Editing a nanobody against the ATP synthase epsilon subunit

The target was the epsilon subunit of F0F1 ATP synthase from Thermosipho, possibly a single domain of it. All structures and binding outcomes here are model predictions, and experiments might show otherwise.

Target sequence: MRLKIYYPNGLYFDKEVDIVTVRTEVGEMGILKDRAPIIAKLKVDKVIAKKNDEKFEYIVDDGFLHCDGENVIIITEDVKDEINPHEYLGG

Starting nanobody: EVQLVESGGGLVQAGGSLRLFCAASGFIISKHAVAWLRQAPGKRREWVALIFKTGWPVYADSVKDRFTISRDNAKNTVSLQMNSLKPEDTAIYFCARGDRGDFELWGQGTQVTVSS

The two are predicted to dock like this:
């Protein structure tokens, strides 16, 4: 499935992944291929995506997630790489 | 006093086009993120497109390359150009103010019906 992360200045991330783990206002959620369509409010927290042995970690700000079973689209006010903690999350 | 009003819906044949409009009153639309969502009969409301206050557009994959969201600051409106329409696009279309992922201000909706 495809994960895309957008913030006000454009597209931050666009790759094929096997699973996406997010934090929503109702708890942690794992998204796999063929999940039923959903829209969910995001918390300021980590987004974790995995492709085989490769792991992608980002911190997202407020926003929402849209999933249609093949595509996961995250729309957030800001995003930064977990490996680069010096980037400032801003609105 | 603060409201959004959708217009431009109607009946169109598959492969046709429609342009929806979302007019804001009581606030300046360009200071907010604005989204289009839709609800088909018997289905949950789904997100279609969003335009950030910066003007950057985002689309659900089901409509990407067919729909274009845009903003006219002079008219205080957001529009959705819908091309290559399919029967699956049949729904009530809503615009909403969607800052920070919160969809708290909604319009009344406009019906779009795509016939084969």
């Amino acid at each position: 499935m495809r994960l895309k992360i957008y913030y006000p200045n454009g597209l931050y991330f666009d790759k094929e992944v096997d699973i996406v783990t997010v934090r929503t206002e109702v708890g942690e959620m794992g998204i796999l291929k063929d999940r039923a369509p959903i829209i969910a409010k995001l918390k300021v927290d980590k987004v974790i995506a995995k492709k085989n042995d490769e792991k992608f970690e980002y911190i997202v700000d407020d926003g929402f997630l849209h999933c249609d079973g093949e595509n996961v689209i995250i729309i957030t006010e800001d995003v930064k790489d977990e490996i680069n903690p010096h980037e400032y999350l801003g609105g | 006093e603060v409201q959004l009003v959708e217009s431009g819906g109607g009946l169109v044949q598959a492969g046709g086009s429609l342009r929806l409009f979302c007019a804001a009153s009581g606030f300046i639309i360009s200071k907010h993120a604005v989204a289009w969502l839709r609800q088909a009969p018997g289905k949950r409301r789904e997100w279609v497109a969003l335009i950030f206050k910066t003007g950057w557009p985002v689309y659900a994959d089901s409509v990407k390359d067919r729909f274009t969201i845009s903003r006219d600051n002079a008219k205080n409106t957001v529009s959705l150009q819908m091309n290559s329409l399919k029967p699956e696009d049949t729904a009530i279309y809503f615009c909403a103010r969607g800052d920070r992922g919160d969809f708290e201000l909604w319009g009344q909706g406009t019906q779009v019906t795509v016939s084969s």

Residues are numbered sequentially along each chain, without an antibody numbering scheme.

The starting binder lay across a largely hydrophobic face of the target's strands. Its framework Trp47 rested on target Phe64, His66, Ile73 and Ile75, while its CDR2 loop covered Phe64, Ile75 and the stretch from Tyr6 to Gly10. CDR3 reached from target Phe64 into a charged area around Lys41, Asp61, Asp62 and Glu77. The binder's own Asp61 formed a salt bridge with target Lys4, which also lay near binder Lys64. Each round tested an edit on the baseline, meaning the best design up to that point.

1. The binder bearing p.Val58Trp was predicted to engage the target far less tightly than the baseline did. In CDR2, Val58 had sat against target Tyr6 and Ile75. Tryptophan also reached Ile73, but the pose shifted. The binder gained contacts with target Phe64, Pro37 and Ile39, while its Trp47 left Ile73 and its Phe52 left Tyr6 and Tyr7. The large ring probably could not fit without displacing its neighbours, and valine stayed.

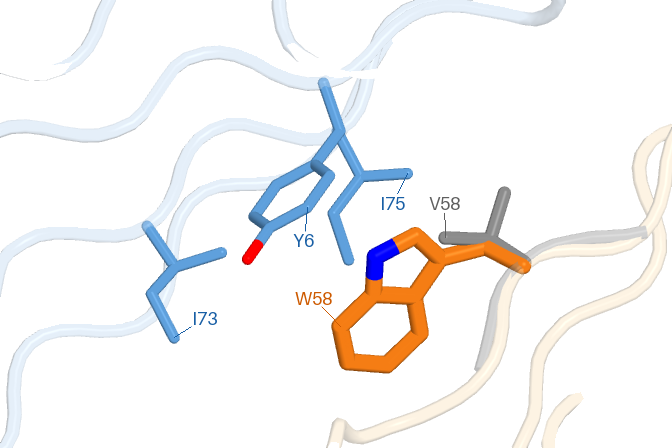
The p.Val58Trp site with target Tyr6, Ile73 and Ile75, the old binder laid onto the new pose; in all close-ups the old side chain is gray, the new one orange and target residues blue. Each close-up shows one of several predicted models, with close polar atoms joined by dashes; some don't hold up in repeat predictions, and the text doesn't count them.

2. For predicted binding, p.Gly101Asp was very harmful. Gly101 in CDR3 had only grazed target Lys41, Gly63 and Phe64, and the variant could not be placed reliably. Glycine takes little room and permits unusual backbone angles, either of which may have mattered here. The edit was dropped.

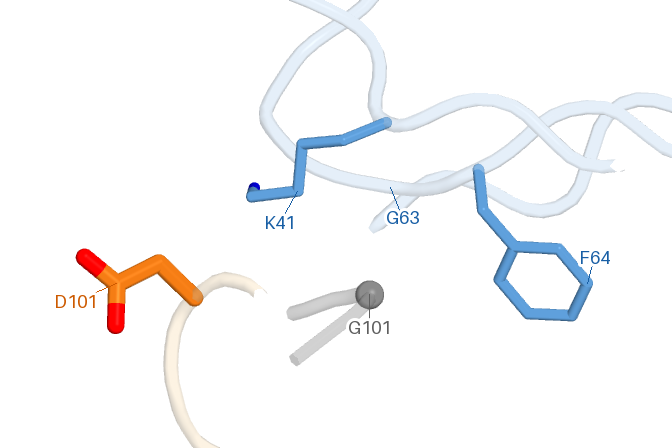
The p.Gly101Asp variant laid onto the earlier pose, with target Lys41, Gly63 and Phe64.

3. The p.Phe103Trp variant was predicted to bind the target worse. Phe103 in CDR3 had leaned on target Phe64, whereas tryptophan met Ile39 in a different pose. An aromatic ring alone was apparently not enough, and its size and shape counted too. Phenylalanine was retained.

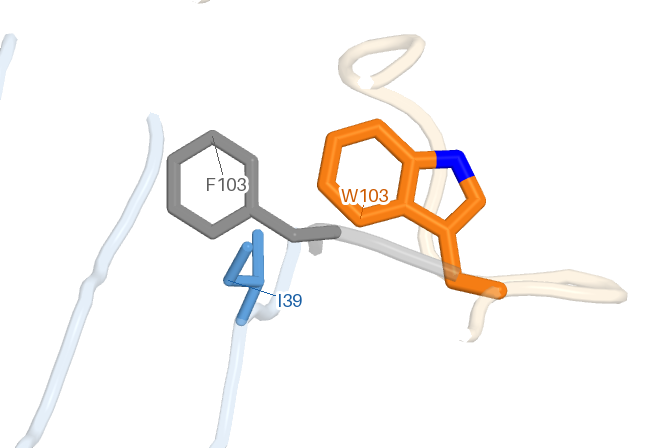
The p.Phe103Trp site with target Ile39, the old binder laid onto the new pose.

4. Under p.Thr54Asp, the computed affinity moved sharply downward. Thr54 in CDR2 had touched target Pro8 and hydrogen-bonded to its backbone. No dependable pose emerged with aspartate, whose negative charge would plausibly be a poor partner for a backbone carbonyl. The baseline was unchanged.

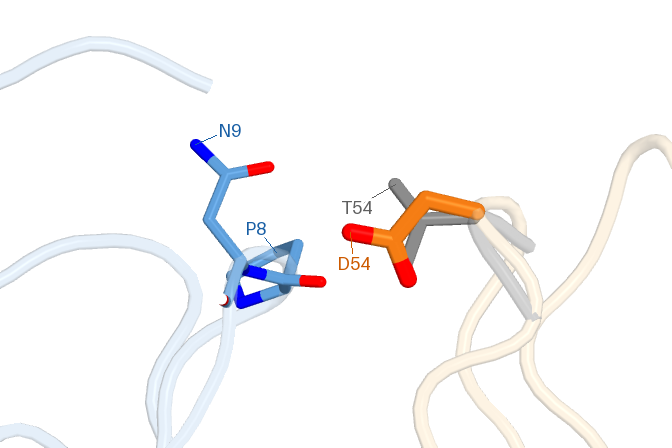
The p.Thr54Asp variant laid onto the earlier pose, with target Pro8 and Asn9.

5. With p.Phe103Gln, the binder was expected to bind much less avidly. The edit replaced the ring that met target Phe64 with a flexible, polar side chain, and the pose became uncertain. Together with round 3, this suggested that phenylalanine matched this hydrophobic spot particularly well, and it remained in place.

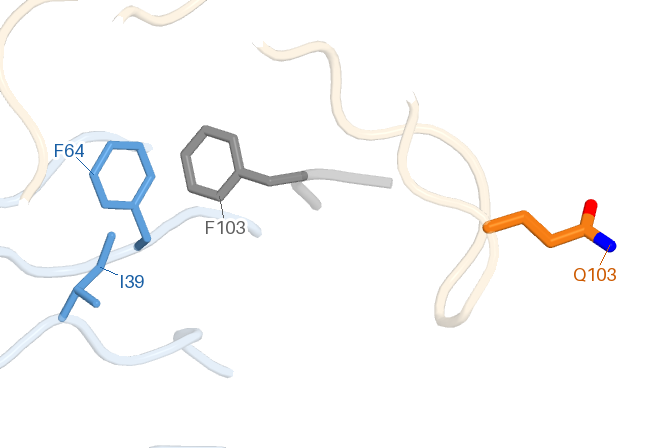
The p.Phe103Gln variant laid onto the earlier pose, with target Ile39 and Phe64.

6. The binder bearing p.Thr54Leu was modelled as engaging the target far less tightly than the baseline did. Leucine could not reproduce threonine's hydrogen bond to target Pro8, and it branches farther from the backbone. Without a trustworthy pose, the effects of chemistry and shape could not be separated. The edit was discarded.

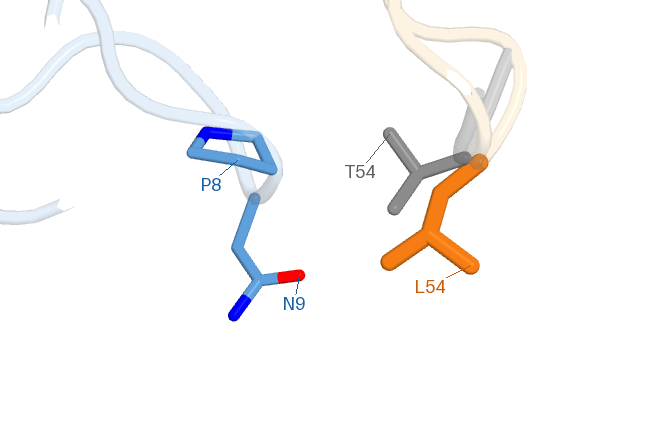
The p.Thr54Leu variant laid onto the earlier pose, with target Pro8 and Asn9.

7. For modelled binding, p.Phe52Tyr was severely harmful. Phe52 in CDR2 had nestled among target Tyr6, Tyr7, Pro8 and Ile75, and the variant found no convincing placement. Tyrosine adds only a hydroxyl, so this site may have lacked either room or a polar partner for it. Phe52 was kept.

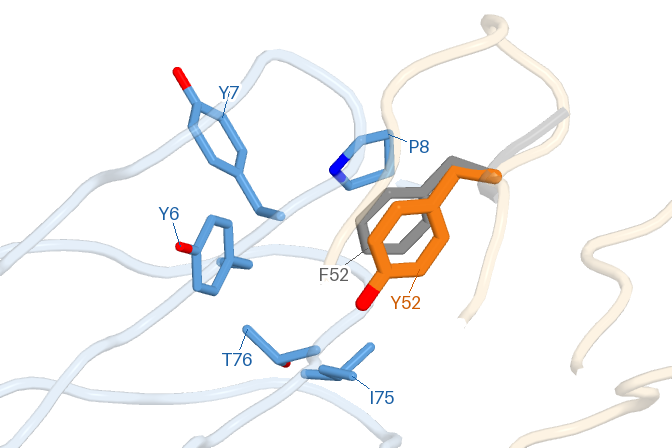
The p.Phe52Tyr variant laid onto the earlier pose, with target Tyr6, Tyr7, Pro8, Ile75 and Thr76.

8. The p.Trp56Thr variant was predicted to bind the target better. Trp56 in CDR2 had lain over target Asn9 and Gly10. Threonine gave up those contacts and hydrogen-bonded to the backbone of Pro8 instead. A small hydroxyl-bearing residue seemed to suit this turn better than a broad ring did. The variant became the baseline.

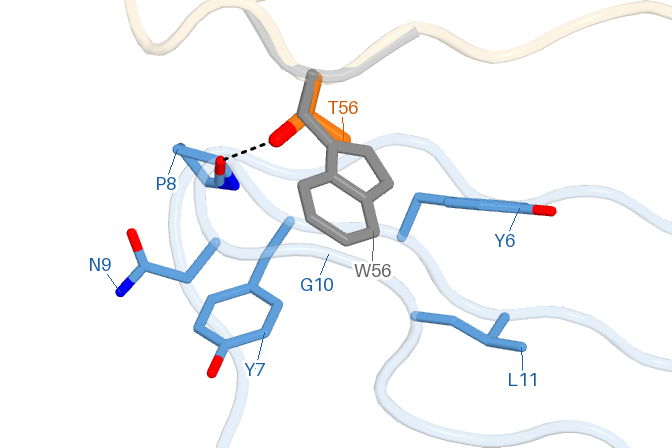
The p.Trp56Thr site with the target stretch from Tyr6 to Leu11.

9. Under p.Arg100Tyr, the predicted affinity moved downward. Arg100 in CDR3 had formed salt bridges with target Asp61 and Asp62, along with hydrogen bonds involving the backbone to Lys41, Gly63 and Glu77. Tyrosine still touched Asp62 and Glu77 and kept the bond to Lys41, but the other polar links disappeared. Its rigid ring may have unsettled the loop's approach to Gly63, although this round could not show which loss mattered. Arginine stayed.

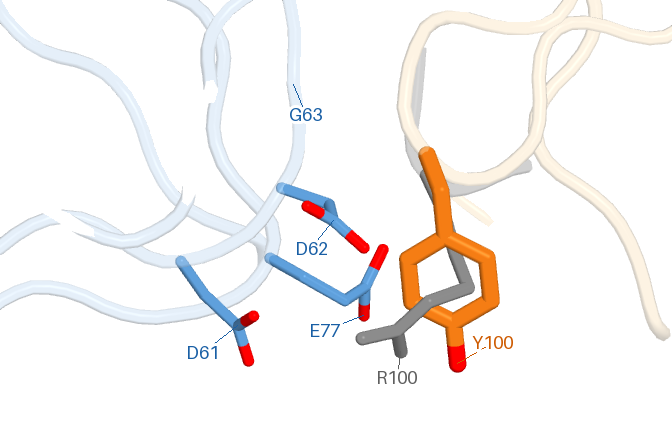
The p.Arg100Tyr site with target Asp61, Asp62, Gly63 and Glu77.

10. With p.Leu50Tyr, the binder was expected to bind more avidly. At this CDR2 position, leucine and tyrosine both contacted target Phe64 and Ile75, and the binder's Arg100 lost its backbone hydrogen bond to Glu77. The contacts therefore offered no direct explanation, though a broader ring may have covered the hydrophobic patch more fully. Tyr50 joined Thr56 in the baseline.

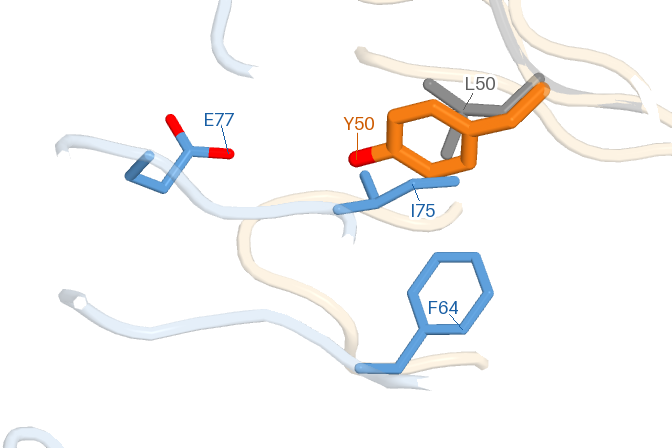
The p.Leu50Tyr site with target Phe64, Ile75 and Glu77.

11. The binder bearing p.Arg100Gly was predicted to engage the target about as tightly as the baseline did. The salt bridges to target Asp61 and Asp62 vanished, as did the one between binder Asp102 and target Lys41. Glycine nevertheless preserved the backbone hydrogen bonds to Lys41 and Gly63. Since tyrosine had lost the Gly63 bond and fared worse, backbone placement seemed more important here than charge. With no clear gain, Arg100 was retained.

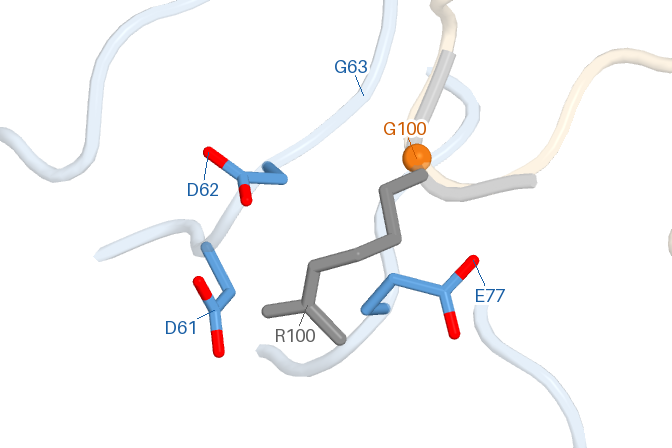
The p.Arg100Gly site with target Asp61, Asp62, Gly63 and Glu77.

12. For computed binding, p.Tyr50Asn was strongly harmful. The short, polar asparagine scarcely reached target Phe64 and Ile75. Binder Arg100 also lost its links to target Gly63 and Glu77, and binder Asp61 slipped away from target Asn71. Leucine, tyrosine and asparagine together suggested that position 50 needed enough nonpolar surface to cover this patch. Tyrosine remained.

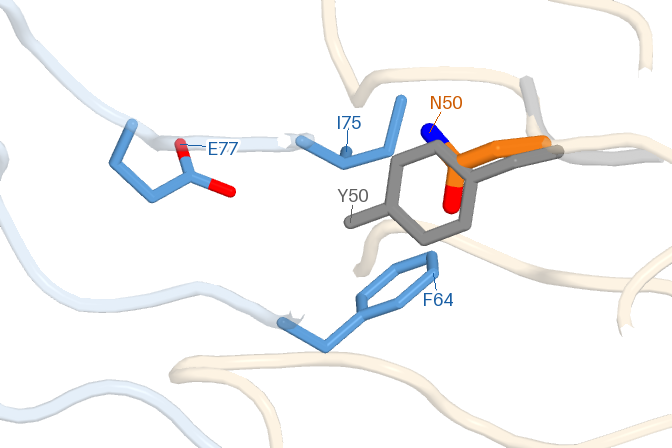
The p.Tyr50Asn site with target Phe64, Ile75 and Glu77.

13. The p.Val58Ser variant was predicted to bind the target much worse. Serine still met target Tyr6 but no longer reached Ile75. Where tryptophan had seemed too large, serine was probably too small and polar for these hydrophobic neighbours. The edit was not kept.

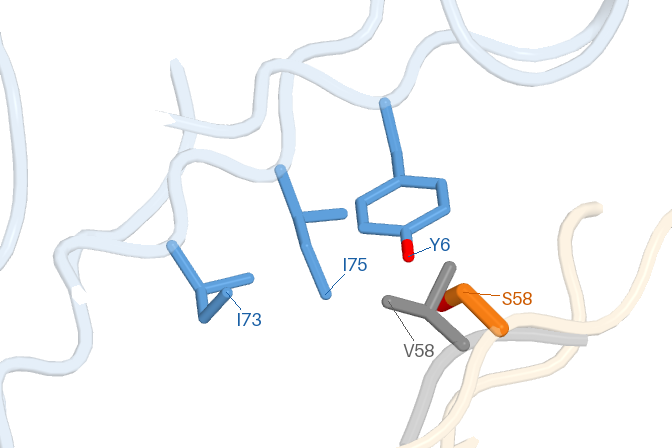
The p.Val58Ser site with target Tyr6, Ile73 and Ile75.

14. Under p.Thr54Ile, the modelled affinity hardly moved. Isoleucine stayed against target Pro8 without threonine's hydrogen bond, so that bond appeared dispensable in this design. Isoleucine shares threonine's branching at the beta carbon, which aspartate and leucine lack. However, those two had been tested before Tyr50 and Thr56 arrived, and Thr56's own bond to Pro8 may have made the site more forgiving. Thr54 stayed.

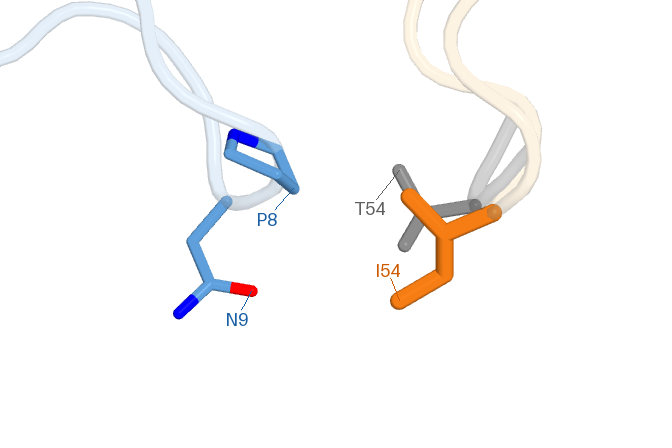
The p.Thr54Ile site with target Pro8 and Asn9.

15. With p.Gly101Ser, the binder was expected to bind far less avidly. Serine pressed against target Asp62 and Gly63, where glycine had made only glancing contact with the surface. The neighbouring binder Arg100 lost its backbone hydrogen bonds to Lys41 and Gly63, and binder Asp61 left target Asn71. In keeping with round 2, even a small side chain seemed to push CDR3 out of position. Glycine was retained.

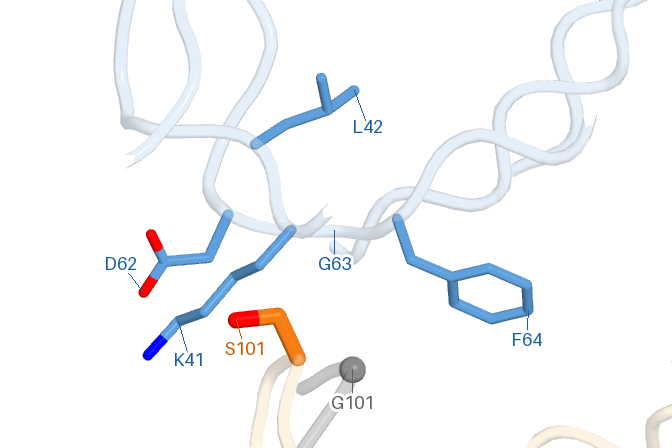
The p.Gly101Ser site with target Lys41, Leu42, Asp62, Gly63 and Phe64.

16. The binder bearing p.Tyr59Lys was predicted to engage the target roughly as tightly as the baseline did. Both side chains at this CDR2 position merely brushed target Ile73, which probably explained why exchanging a ring for a positive charge mattered so little. The baseline kept its tyrosine.

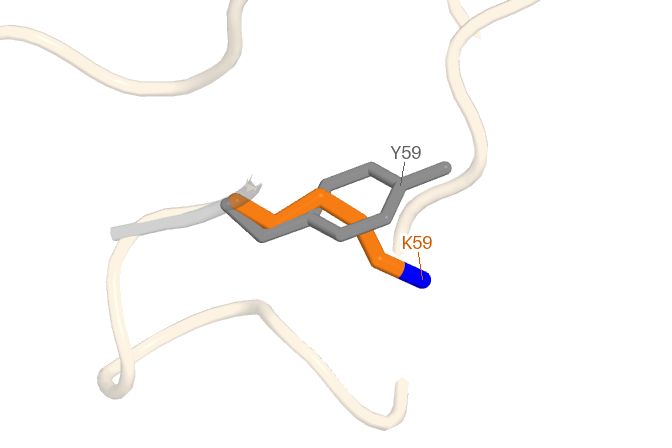
The p.Tyr59Lys site, with no target residue close enough to be drawn.

17. For predicted binding, p.Thr56Arg was highly harmful. Arginine lay over target Asn9 and Gly10, as the original tryptophan had, and gave up the hydrogen bond to Pro8. Binder Thr54 also lost its hold on Pro8, and binder Phe52 parted from Tyr6. This supported the inference that the turn preferred a compact hydrogen-bonding partner to a large side chain. Thr56 remained.

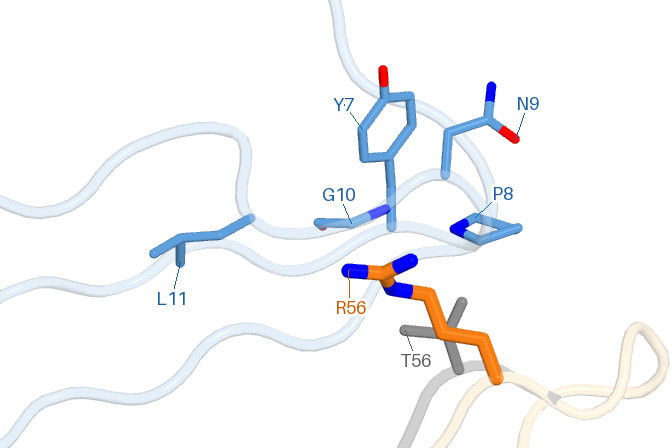
The p.Thr56Arg site with the target stretch from Tyr7 to Leu11.

18. The p.Val58Pro variant was computed to bind the target worse. Proline preserved the contacts with target Tyr6 and Ile75, but the rest of CDR2 rearranged. Binder Phe52 left Tyr6 and touched Glu77, Thr54 let go of Pro8, and Thr56 gained a backbone-to-backbone hydrogen bond with Pro8. Proline's size was probably acceptable, while its constrained backbone may have distorted the loop. Valine was kept.

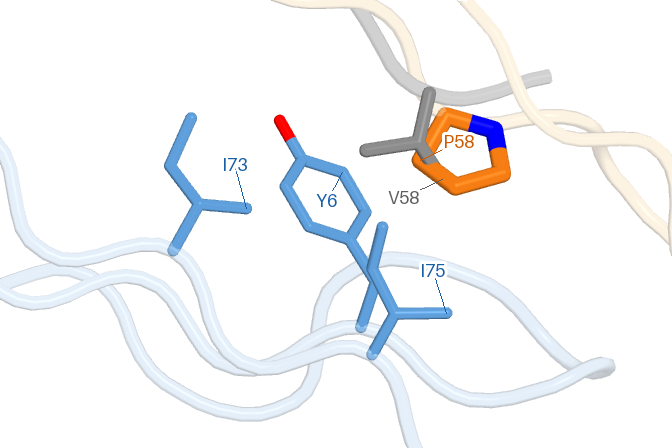
The p.Val58Pro site with target Tyr6, Ile73 and Ile75.

The best design overall was the one from round 10, carrying p.Trp56Thr and p.Leu50Tyr. It was predicted to bind better than the starting nanobody, and its interface was modelled with confidence.

Final nanobody: EVQLVESGGGLVQAGGSLRLFCAASGFIISKHAVAWLRQAPGKRREWVAYIFKTGTPVYADSVKDRFTISRDNAKNTVSLQMNSLKPEDTAIYFCARGDRGDFELWGQGTQVTVSS

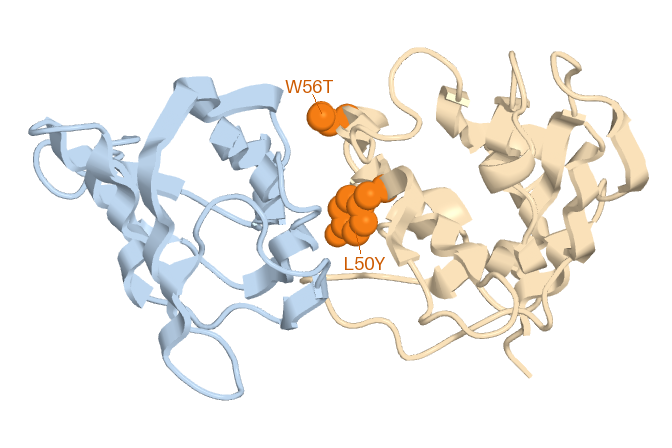
The whole final complex, with the target pale blue, the binder pale orange and the side chains changed by p.Leu50Tyr and p.Trp56Thr as orange spheres.

The predictions favored close hydrophobic coverage of target Tyr6, Phe64 and Ile75. On the binder, that meant tyrosine at 50, phenylalanine at 52 and 103, and a compact valine at 58. Trp47 lay on the same face but was never varied. Small polar residues at 50 or 58, glutamine at 103, tryptophan at 58 or 103, tyrosine at 52 and proline at 58 were all disfavored.

At the target's Pro8 turn, the predictions favored a small hydrogen-bond donor, threonine, at binder position 56 over tryptophan or arginine. At 54, threonine and isoleucine served about equally, while aspartate and leucine fared badly in the starting design.

Near target Lys41 and Gly63, they favored glycine at binder position 101 and a residue at 100 that preserved the backbone hydrogen bonds, as arginine and glycine did and tyrosine did only in part. The salt bridges in this area appeared to add little, and binder position 59 accepted lysine in place of tyrosine. Overall, the predictions favored side chains that fitted the hydrophobic face while leaving CDR2 and CDR3 seated against the target.